# Designing a minibinder for a Flavobacterium DUF4249 family protein

The target is a DUF4249 family protein from Flavobacterium.

Target sequence: MSRFFWVIALFFVLVSCEDQVQFSDPSFQGLKDNVIWRATLIVAVQYPDGSLVMDAYKKNEILTLKTKSTKPQVYSLGVDLINRATFAQEIYAEKTAFSTGTNNGNGQIEITEYDAVNSTITGTFKFNAKNESKDPLASPNVNFQQGVFYQVPLTIIAK

Starting binder: SYDEAYKEALEFIKELYDEYYELAKAKGHEEAIQLLEAEKKNIGNENPVPILIKLRQVKEVLEQ

Predicted starting complex, target first:
Amino acid sequence: MSRFFWVIALFFVLVSCEDQVQFSDPSFQGLKDNVIWRATLIVAVQYPDGSLVMDAYKKNEILTLKTKSTKPQVYSLGVDLINRATFAQEIYAEKTAFSTGTNNGNGQIEITEYDAVNSTITGTFKFNAKNESKDPLASPNVNFQQGVFYQVPLTIIAK
Amino acid sequence: SYDEAYKEALEFIKELYDEYYELAKAKGHEEAIQLLEAEKKNIGNENPVPILIKLRQVKEVLEQ
Repeated sequence: MSRFFWVIALFFVLVSCEDQVQFSDPSFQGLKDNVIWRATLIVAVQYPDGSLVMDAYKKNEILTLKTKSTKPQVYSLGVDLINRATFAQEIYAEKTAFSTGTNNGNGQIEITEYDAVNSTITGTFKFNAKNESKDPLASPNVNFQQGVFYQVPLTIIAK
Repeated sequence: SYDEAYKEALEFIKELYDEYYELAKAKGHEEAIQLLEAEKKNIGNENPVPILIKLRQVKEVLEQ
């Protein structure tokens, strides 16, 4: 009698695992100067002081989002160096970087969900950042709109 | 595909490692050199997250 139910339960577990892996992949994307920009690799770390640093990679481009904490709230950009957005091309002949900072750029990072059980973070972002490169031919600004990060795994560094 | 994007990320990690190593050597930055030498065996690991965390640490040390 119980063998039949055990076999059915095992079958459902196998199907559920496959679907969850395919369906729930984390994502990080937005519109960079009105063109879709989608990260291929995301690394999010919570440091002992509670701050978040999230690095999103697409080829040699790195978008970094920093917030004072992981609490679900809006974090303003362009008012300090604590909450910050940086877009950079690292490596190769010339390095370019765009950052928000004190009286520099504007926008926000919004954390909409911090899942402490699964250690994931979800939210949105949008910003304008000023070019910090000394290359006079580089664009003066970068814009990101409709930025989203969804169920990004969070590495927690304990004290 | 995800696997191809992951392989491209691993190639980027190796280039980033080499760039930080050259910068650390040019600055004579002993702490950064030691951090990088400890991580050399981990380049190309299937999970890139630990080395990316360490490379961020190296970047911050070099910028301090």

All structures and binding outcomes described here are computer predictions, not measurements.

## Helix 3 and position 13 of helix 1

What does p.Ile53Leu do to the binder, whose Ile53, in helix 3, rests against target Val45 and Thr155?

Predicted binding is about the same, so the starting design stays. The binder shifts: Leu53 meets target Val43, its Phe12 gains target Glu90, and its Arg56 loses a hydrogen bond to target Thr64. The gains and losses may cancel.

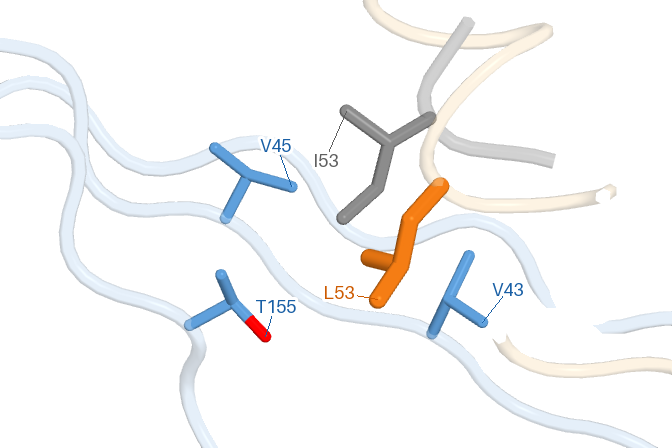
The p.Ile53Leu mutation, with the old side chain in gray, the new one in orange, and target Val43, Val45 and Thr155 in blue. These views use one predicted model apiece and draw its polar contacts as dashes; the description keeps to bonds found in a majority of the models.

Binder Ile13, in helix 1, has no lasting contact with the target. How does p.Ile13Leu fare?

The modelled interaction gets weaker, and the binder cannot be placed reliably. The contacts do not explain why.

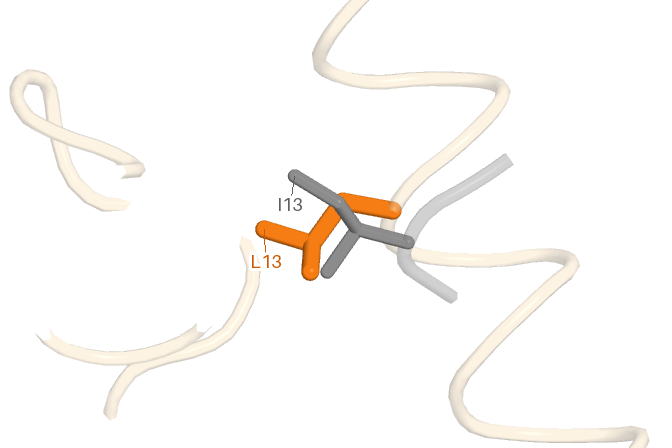
The p.Ile13Leu mutation, with no target residue near enough to draw.

What if p.Leu52Trp, p.Ile53Gln and p.Arg56Lys come together? Binder Leu52 touches target Leu41, Val43 and Tyr57, and Ile53 touches target Val45 and Thr155. Binder Arg56 lies against target Val53, forms a salt bridge with Asp55 and a hydrogen bond with Thr64, and sits near the like-charged Lys66.

Predicted binding is far weaker, with no dependable arrangement of the complex. Added bulk, added polarity and a changed charged group could each disturb the fit, but this step cannot separate them.

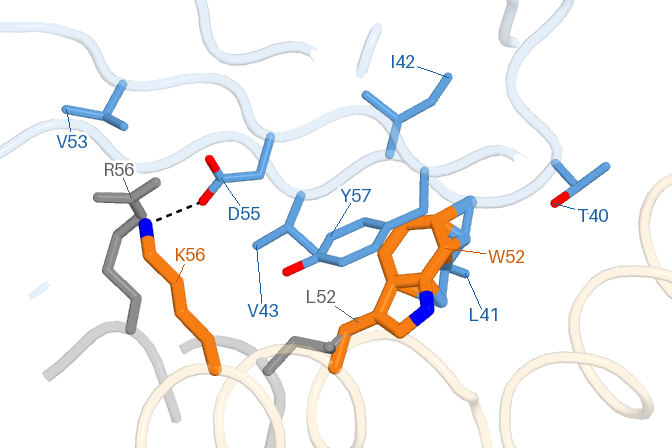
The p.Leu52Trp and p.Arg56Lys mutations, with target residues including Leu41, Val43, Asp55 and Tyr57.

How does p.Gln57Ile affect the design, given that binder Gln57, in helix 3, has no consistent target partner?

It greatly weakens the modelled interaction and leaves the binder's position uncertain. No lost contact of the glutamine accounts for this.

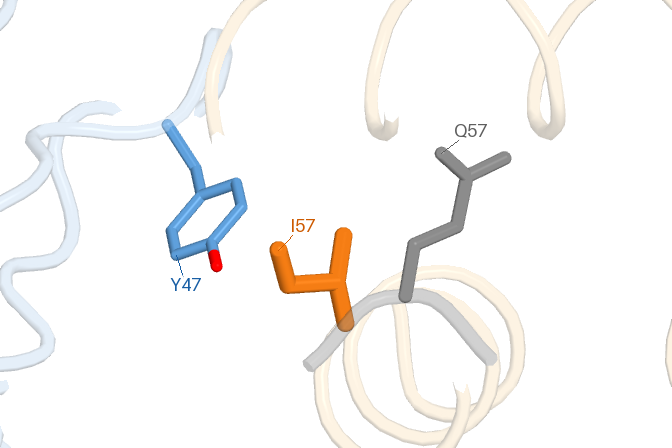
The p.Gln57Ile mutation beside target Tyr47.

Binder Pro48, early in helix 3, leans on target Leu41. What follows from p.Pro48Ile?

Predicted binding becomes much weaker, and no clear binding mode emerges. Isoleucine is also nonpolar, so proline's compact ring or its shaping of the helix's beginning may be what matters.

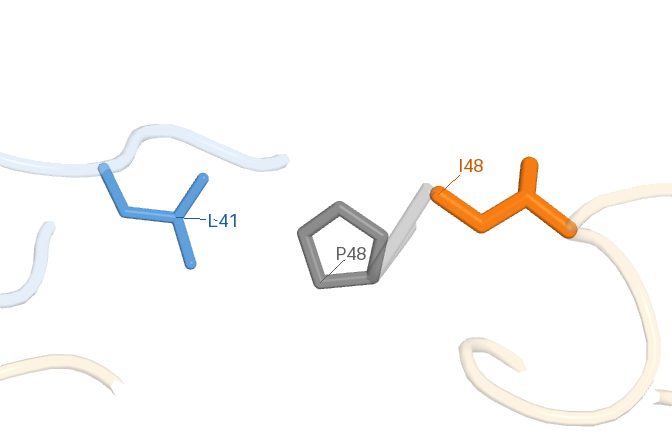
The p.Pro48Ile variant laid onto the earlier design's pose, with target Leu41.

## Around target Tyr57 and Asp55

In helix 1, binder Phe12 nestles against target Tyr57, Asn60, Ile62 and Ile91. What is the effect of p.Phe12Glu?

The modelled interaction gets far weaker, with no trustworthy placement. A carboxylate is probably a poor substitute for an aromatic ring among these mostly hydrophobic neighbors, since burying a charge is costly.

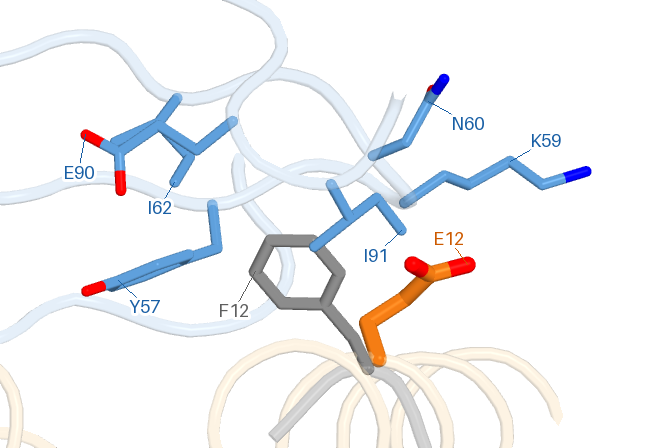
The p.Phe12Glu mutation, with target residues including Tyr57, Asn60, Ile62 and Ile91.

What about p.Arg56Phe, which replaces the binder arginine that contacts target Val53, Asp55 and Thr64?

Predicted binding is much weaker, and the complex is poorly defined. Phenylalanine can form neither the salt bridge to target Asp55 nor the hydrogen bond to Thr64, a likely cause.

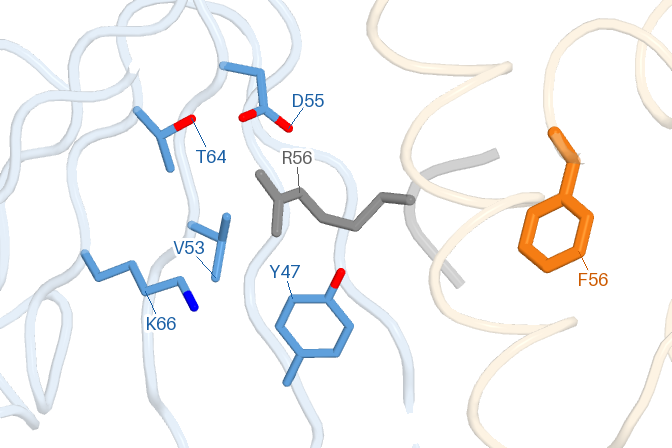
The p.Arg56Phe variant overlaid on the earlier pose, with target residues including Val53, Asp55 and Thr64.

How do p.Phe12Trp, p.Leu16Val and p.Arg56Tyr fare together? Binder Phe12 occupies the patch around target Tyr57, binder Leu16 touches target Ile91, and binder Arg56 pairs with target Asp55.

The modelled interaction gets far weaker, and new contacts cannot be assigned with confidence. Losing the salt bridge may contribute, though no mutation is isolated. The starting design is still the best design so far.

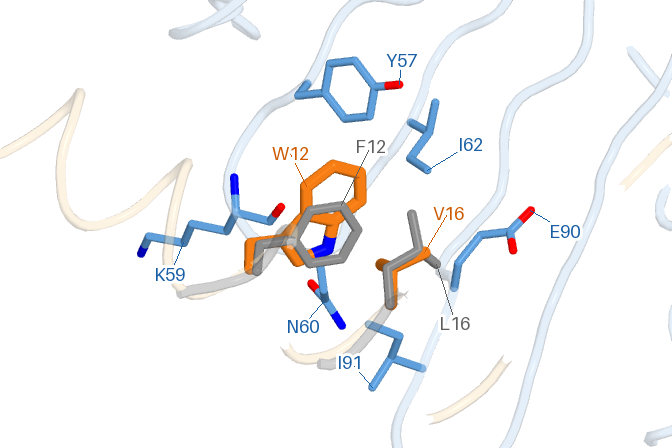
The p.Phe12Trp and p.Leu16Val mutations overlaid on the earlier pose, with target residues including Tyr57, Ile62 and Ile91.

Binder Leu52 lies across target Leu41, Val43 and Tyr57. What happens with p.Leu52Ala?

Predicted binding is stronger, and the mutation is carried forward. Ala52 keeps only target Val43. The binder shifts, bringing its Ile13 onto target Tyr57 while its Phe12 and Glu19 leave target Ile91. A small side chain may let the helices settle more comfortably on the target's strands.

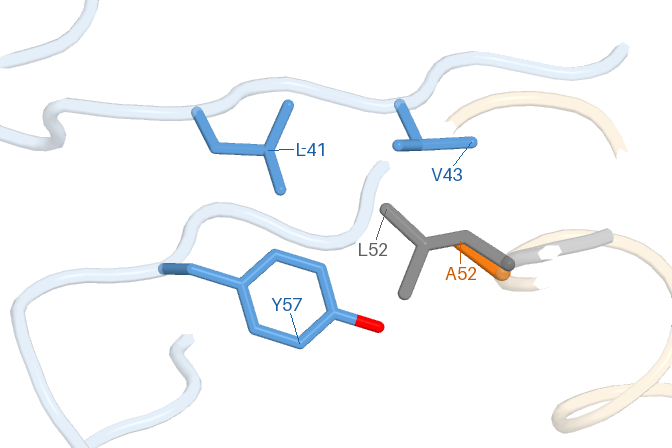
The p.Leu52Ala mutation with target Leu41, Val43 and Tyr57.

## Helix 1 and the charged contacts

In the best design so far, binder Leu16 only grazes target Ile62 and Glu90. What does p.Leu16Ala do?

It makes the modelled interaction far weaker. Binder Ala16 and Phe12 both reach target Ile91, and binder Glu19 is no longer near the like-charged target Glu90. These changes do not explain the loss; perhaps leucine supports the binder's own fold.

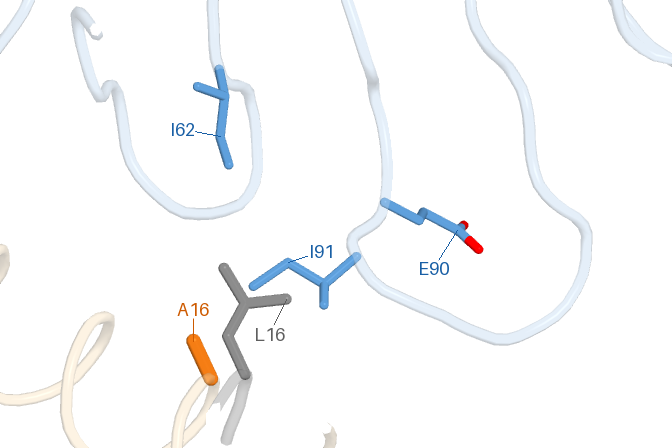
The p.Leu16Ala mutation with target Ile62, Glu90 and Ile91.

What comes of combining p.Glu15Asp, p.Glu19Asp and p.Arg56Val? Binder Glu15 brushes target Tyr92, binder Glu19 forms a salt bridge with target Lys95 near target Glu90, and binder Arg56 still contacts target Val53, Asp55 and Thr64.

Predicted binding is far weaker, without a credible docked position. Valine cannot pair with target Asp55, and the shorter aspartate might miss target Lys95, but each mutation's share is unknown.

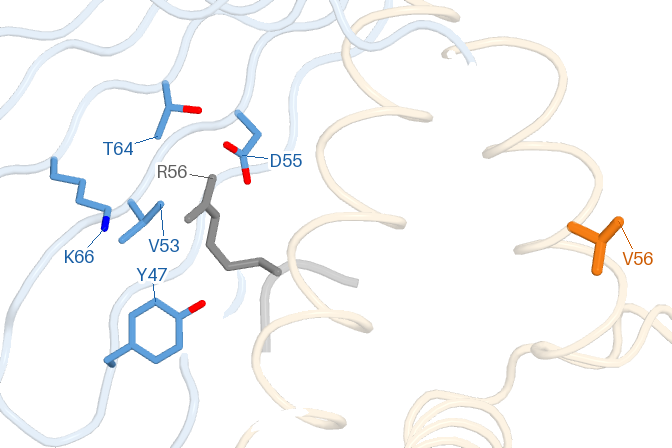
The p.Arg56Val mutation overlaid on the earlier pose, with target residues including Val53, Asp55 and Thr64.

Binder Phe12 now touches target Tyr57, Asn60, Ile62 and Glu90. How does p.Phe12Trp perform alone?

The modelled interaction gets weaker. Trp12 lies against target loop residues Lys59 and Asn60 and gives up the strand contacts, suggesting that its larger ring does not fit where phenylalanine does.

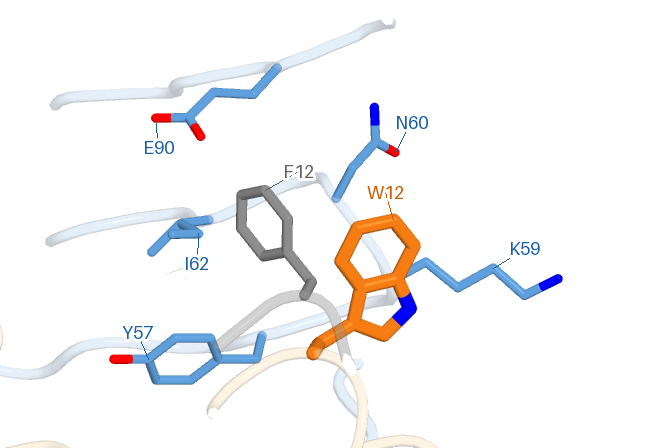
The p.Phe12Trp mutation with target Tyr57, Lys59, Asn60, Ile62 and Glu90.

## The end of helix 3 and target Tyr47

What results from p.Lys41Glu, p.Gln57Ile and p.Glu60His in one step? Binder Lys41, in helix 2, and Gln57 have no persistent target contacts, while binder Glu60 forms a salt bridge with target Lys66.

Predicted binding is stronger, and all three mutations are kept. Ile57 meets target Ile157 and His60 meets target Tyr47, while Glu41 has no regular partner. As the binder shifts, its Ile53 trades target Val45 for Val43, and its Glu15 approaches the like-charged target Glu90. Its Arg56 gains target Val45, loses the hydrogen bond to Thr64 and moves clear of Lys66.

The new packing may explain the gain, but no single mutation can be credited. Alone in the starting design, p.Gln57Ile greatly weakened predicted binding, so its surroundings seem to matter.

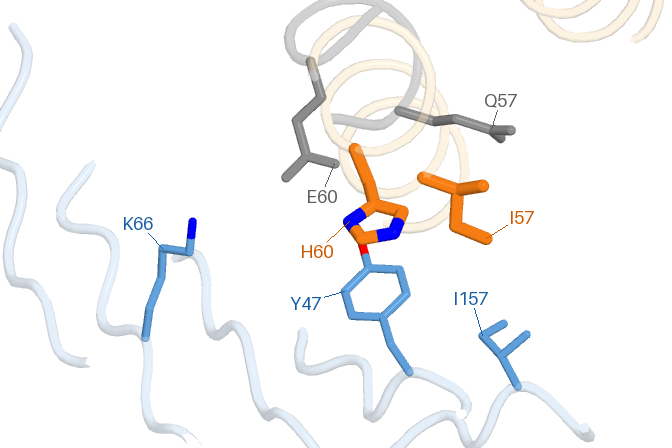
The p.Gln57Ile and p.Glu60His mutations with target Tyr47, Lys66 and Ile157.

Binder Arg56 now rests on target Val45 and Val53 and pairs with Asp55, while its backbone hydrogen-bonds to target Tyr47. What does p.Arg56Gln change?

The modelled interaction gets weaker. The binder sits differently, with Gln56 touching target Val45, Val53 and Asp55 and hydrogen-bonding to Tyr47, Asp55 and the Val53 backbone. A neutral side chain's hydrogen bonds apparently do not make up for the salt bridge.

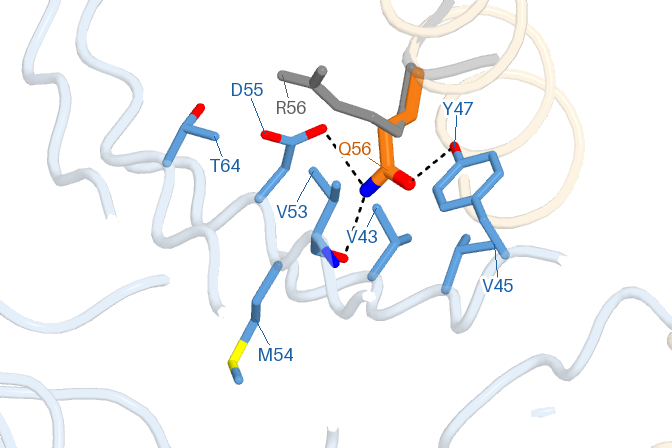
The p.Arg56Gln mutation, with target residues including Val45, Tyr47, Val53 and Asp55.

## The target's strands from Thr40 to Tyr57

In helix 1, binder Ala9 makes only glancing contact with target Thr40, Tyr57 and Lys59. What is the effect of p.Ala9Val?

The modelled interaction gets stronger, making this the best design so far. Val9 fits against target Thr40, Leu41 and Tyr57, and its extra methyl groups probably fill space that alanine leaves open.

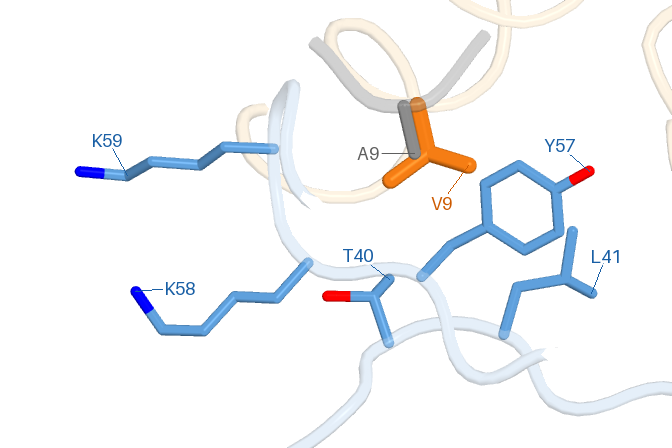
The p.Ala9Val mutation, with target residues including Thr40, Leu41 and Tyr57.

How does p.Ile53Leu fare in this design, where binder Ile53 touches target Val43 and Thr155?

Predicted binding is far weaker, and the binder's placement becomes unreliable. The same mutation made little difference at the start, so the shifted interface may depend more on isoleucine's shape, which branches nearer the backbone.

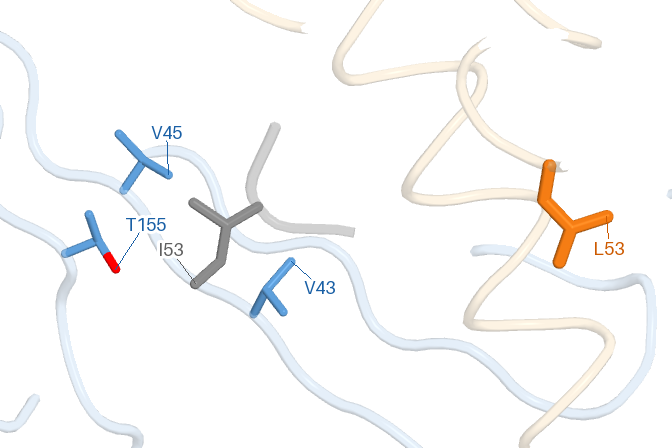
The p.Ile53Leu variant overlaid on the earlier pose, with target Val43, Val45 and Thr155.

Binder Val49, in helix 3, just skims target Leu41 and Val43. What follows from p.Val49Ala?

The modelled interaction gets much weaker, with no well-defined complex. Such light contacts hardly explain this, though valine may help hold the helix in place.

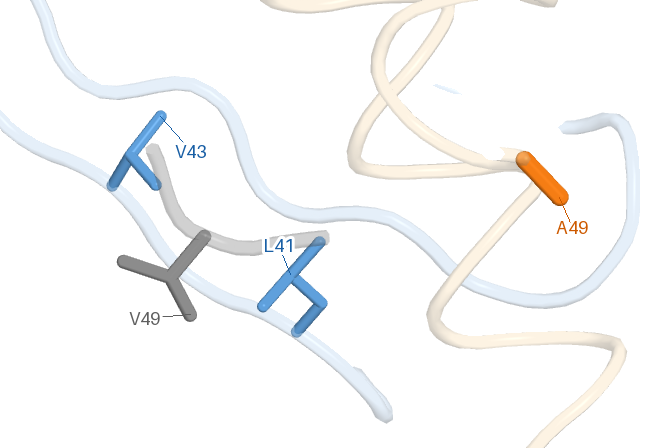
The p.Val49Ala variant overlaid on the earlier pose, with target Leu41 and Val43.

What happens with p.Arg56Asn, where the binder's arginine contacts target Val45, Tyr47, Val53 and Asp55?

Predicted binding is far weaker, no convincing pose is found, and arginine stays. Short, neutral asparagine probably lacks both the reach to cover the target's valines and the charge to pair with its Asp55.

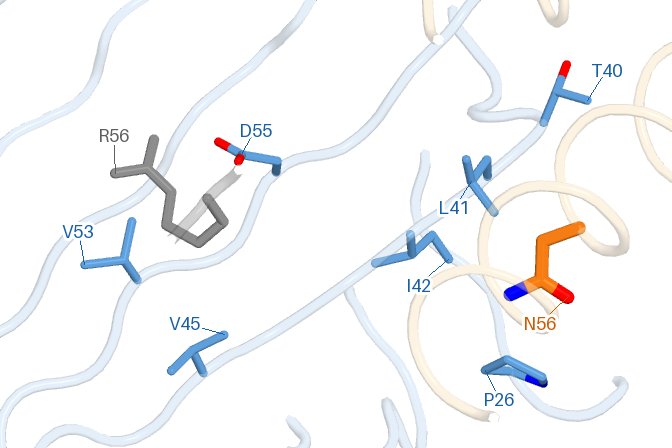
The p.Arg56Asn variant overlaid on the earlier pose, with target residues including Val45, Val53 and Asp55.

## The whole interface

The best design overall carries p.Ala9Val, p.Lys41Glu, p.Leu52Ala, p.Gln57Ile and p.Glu60His, and its predicted binding is far stronger than the starting design's.

Final binder: SYDEAYKEVLEFIKELYDEYYELAKAKGHEEAIQLLEAEKENIGNENPVPIAIKLRIVKHVLEQ

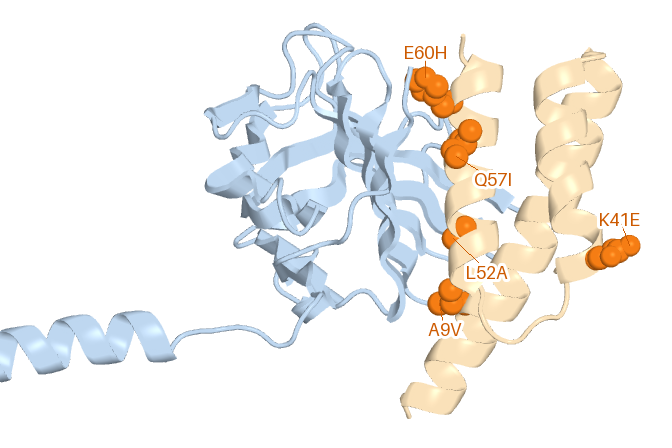
The final complex, with the target in pale blue, the binder in pale orange and the side chains that differ from the start as orange spheres.

The predictions favor a binder that lays closely sized nonpolar side chains across the target's strands. On helix 1, that means Val9 against target Thr40, Leu41 and Tyr57, Phe12 against target Tyr57, Asn60 and Ile62, and Ile13 against target Tyr57. Binder Tyr6 adds contact with target Thr40, and binder Glu19 pairs with target Lys95.

On helix 3, they favor Pro48 on target Leu41, a small Ala52 on target Val43, and Ile53 on target Val43 and Thr155. Binder position 56 prefers arginine, which spans target Val45 and Val53 and forms a salt bridge with Asp55; every variant lacking it has weaker predicted binding. Binder Ile57 and His60 extend the interface to target Ile157 and Tyr47, though they are favored only as a group with Glu41.

The predictions argue against glutamate or a larger ring at binder position 12, and against leucine at 13 or, in the shifted interface, at 53. They also disfavor trimming binder Leu16 or Val49 to alanine, however slight their target contacts look.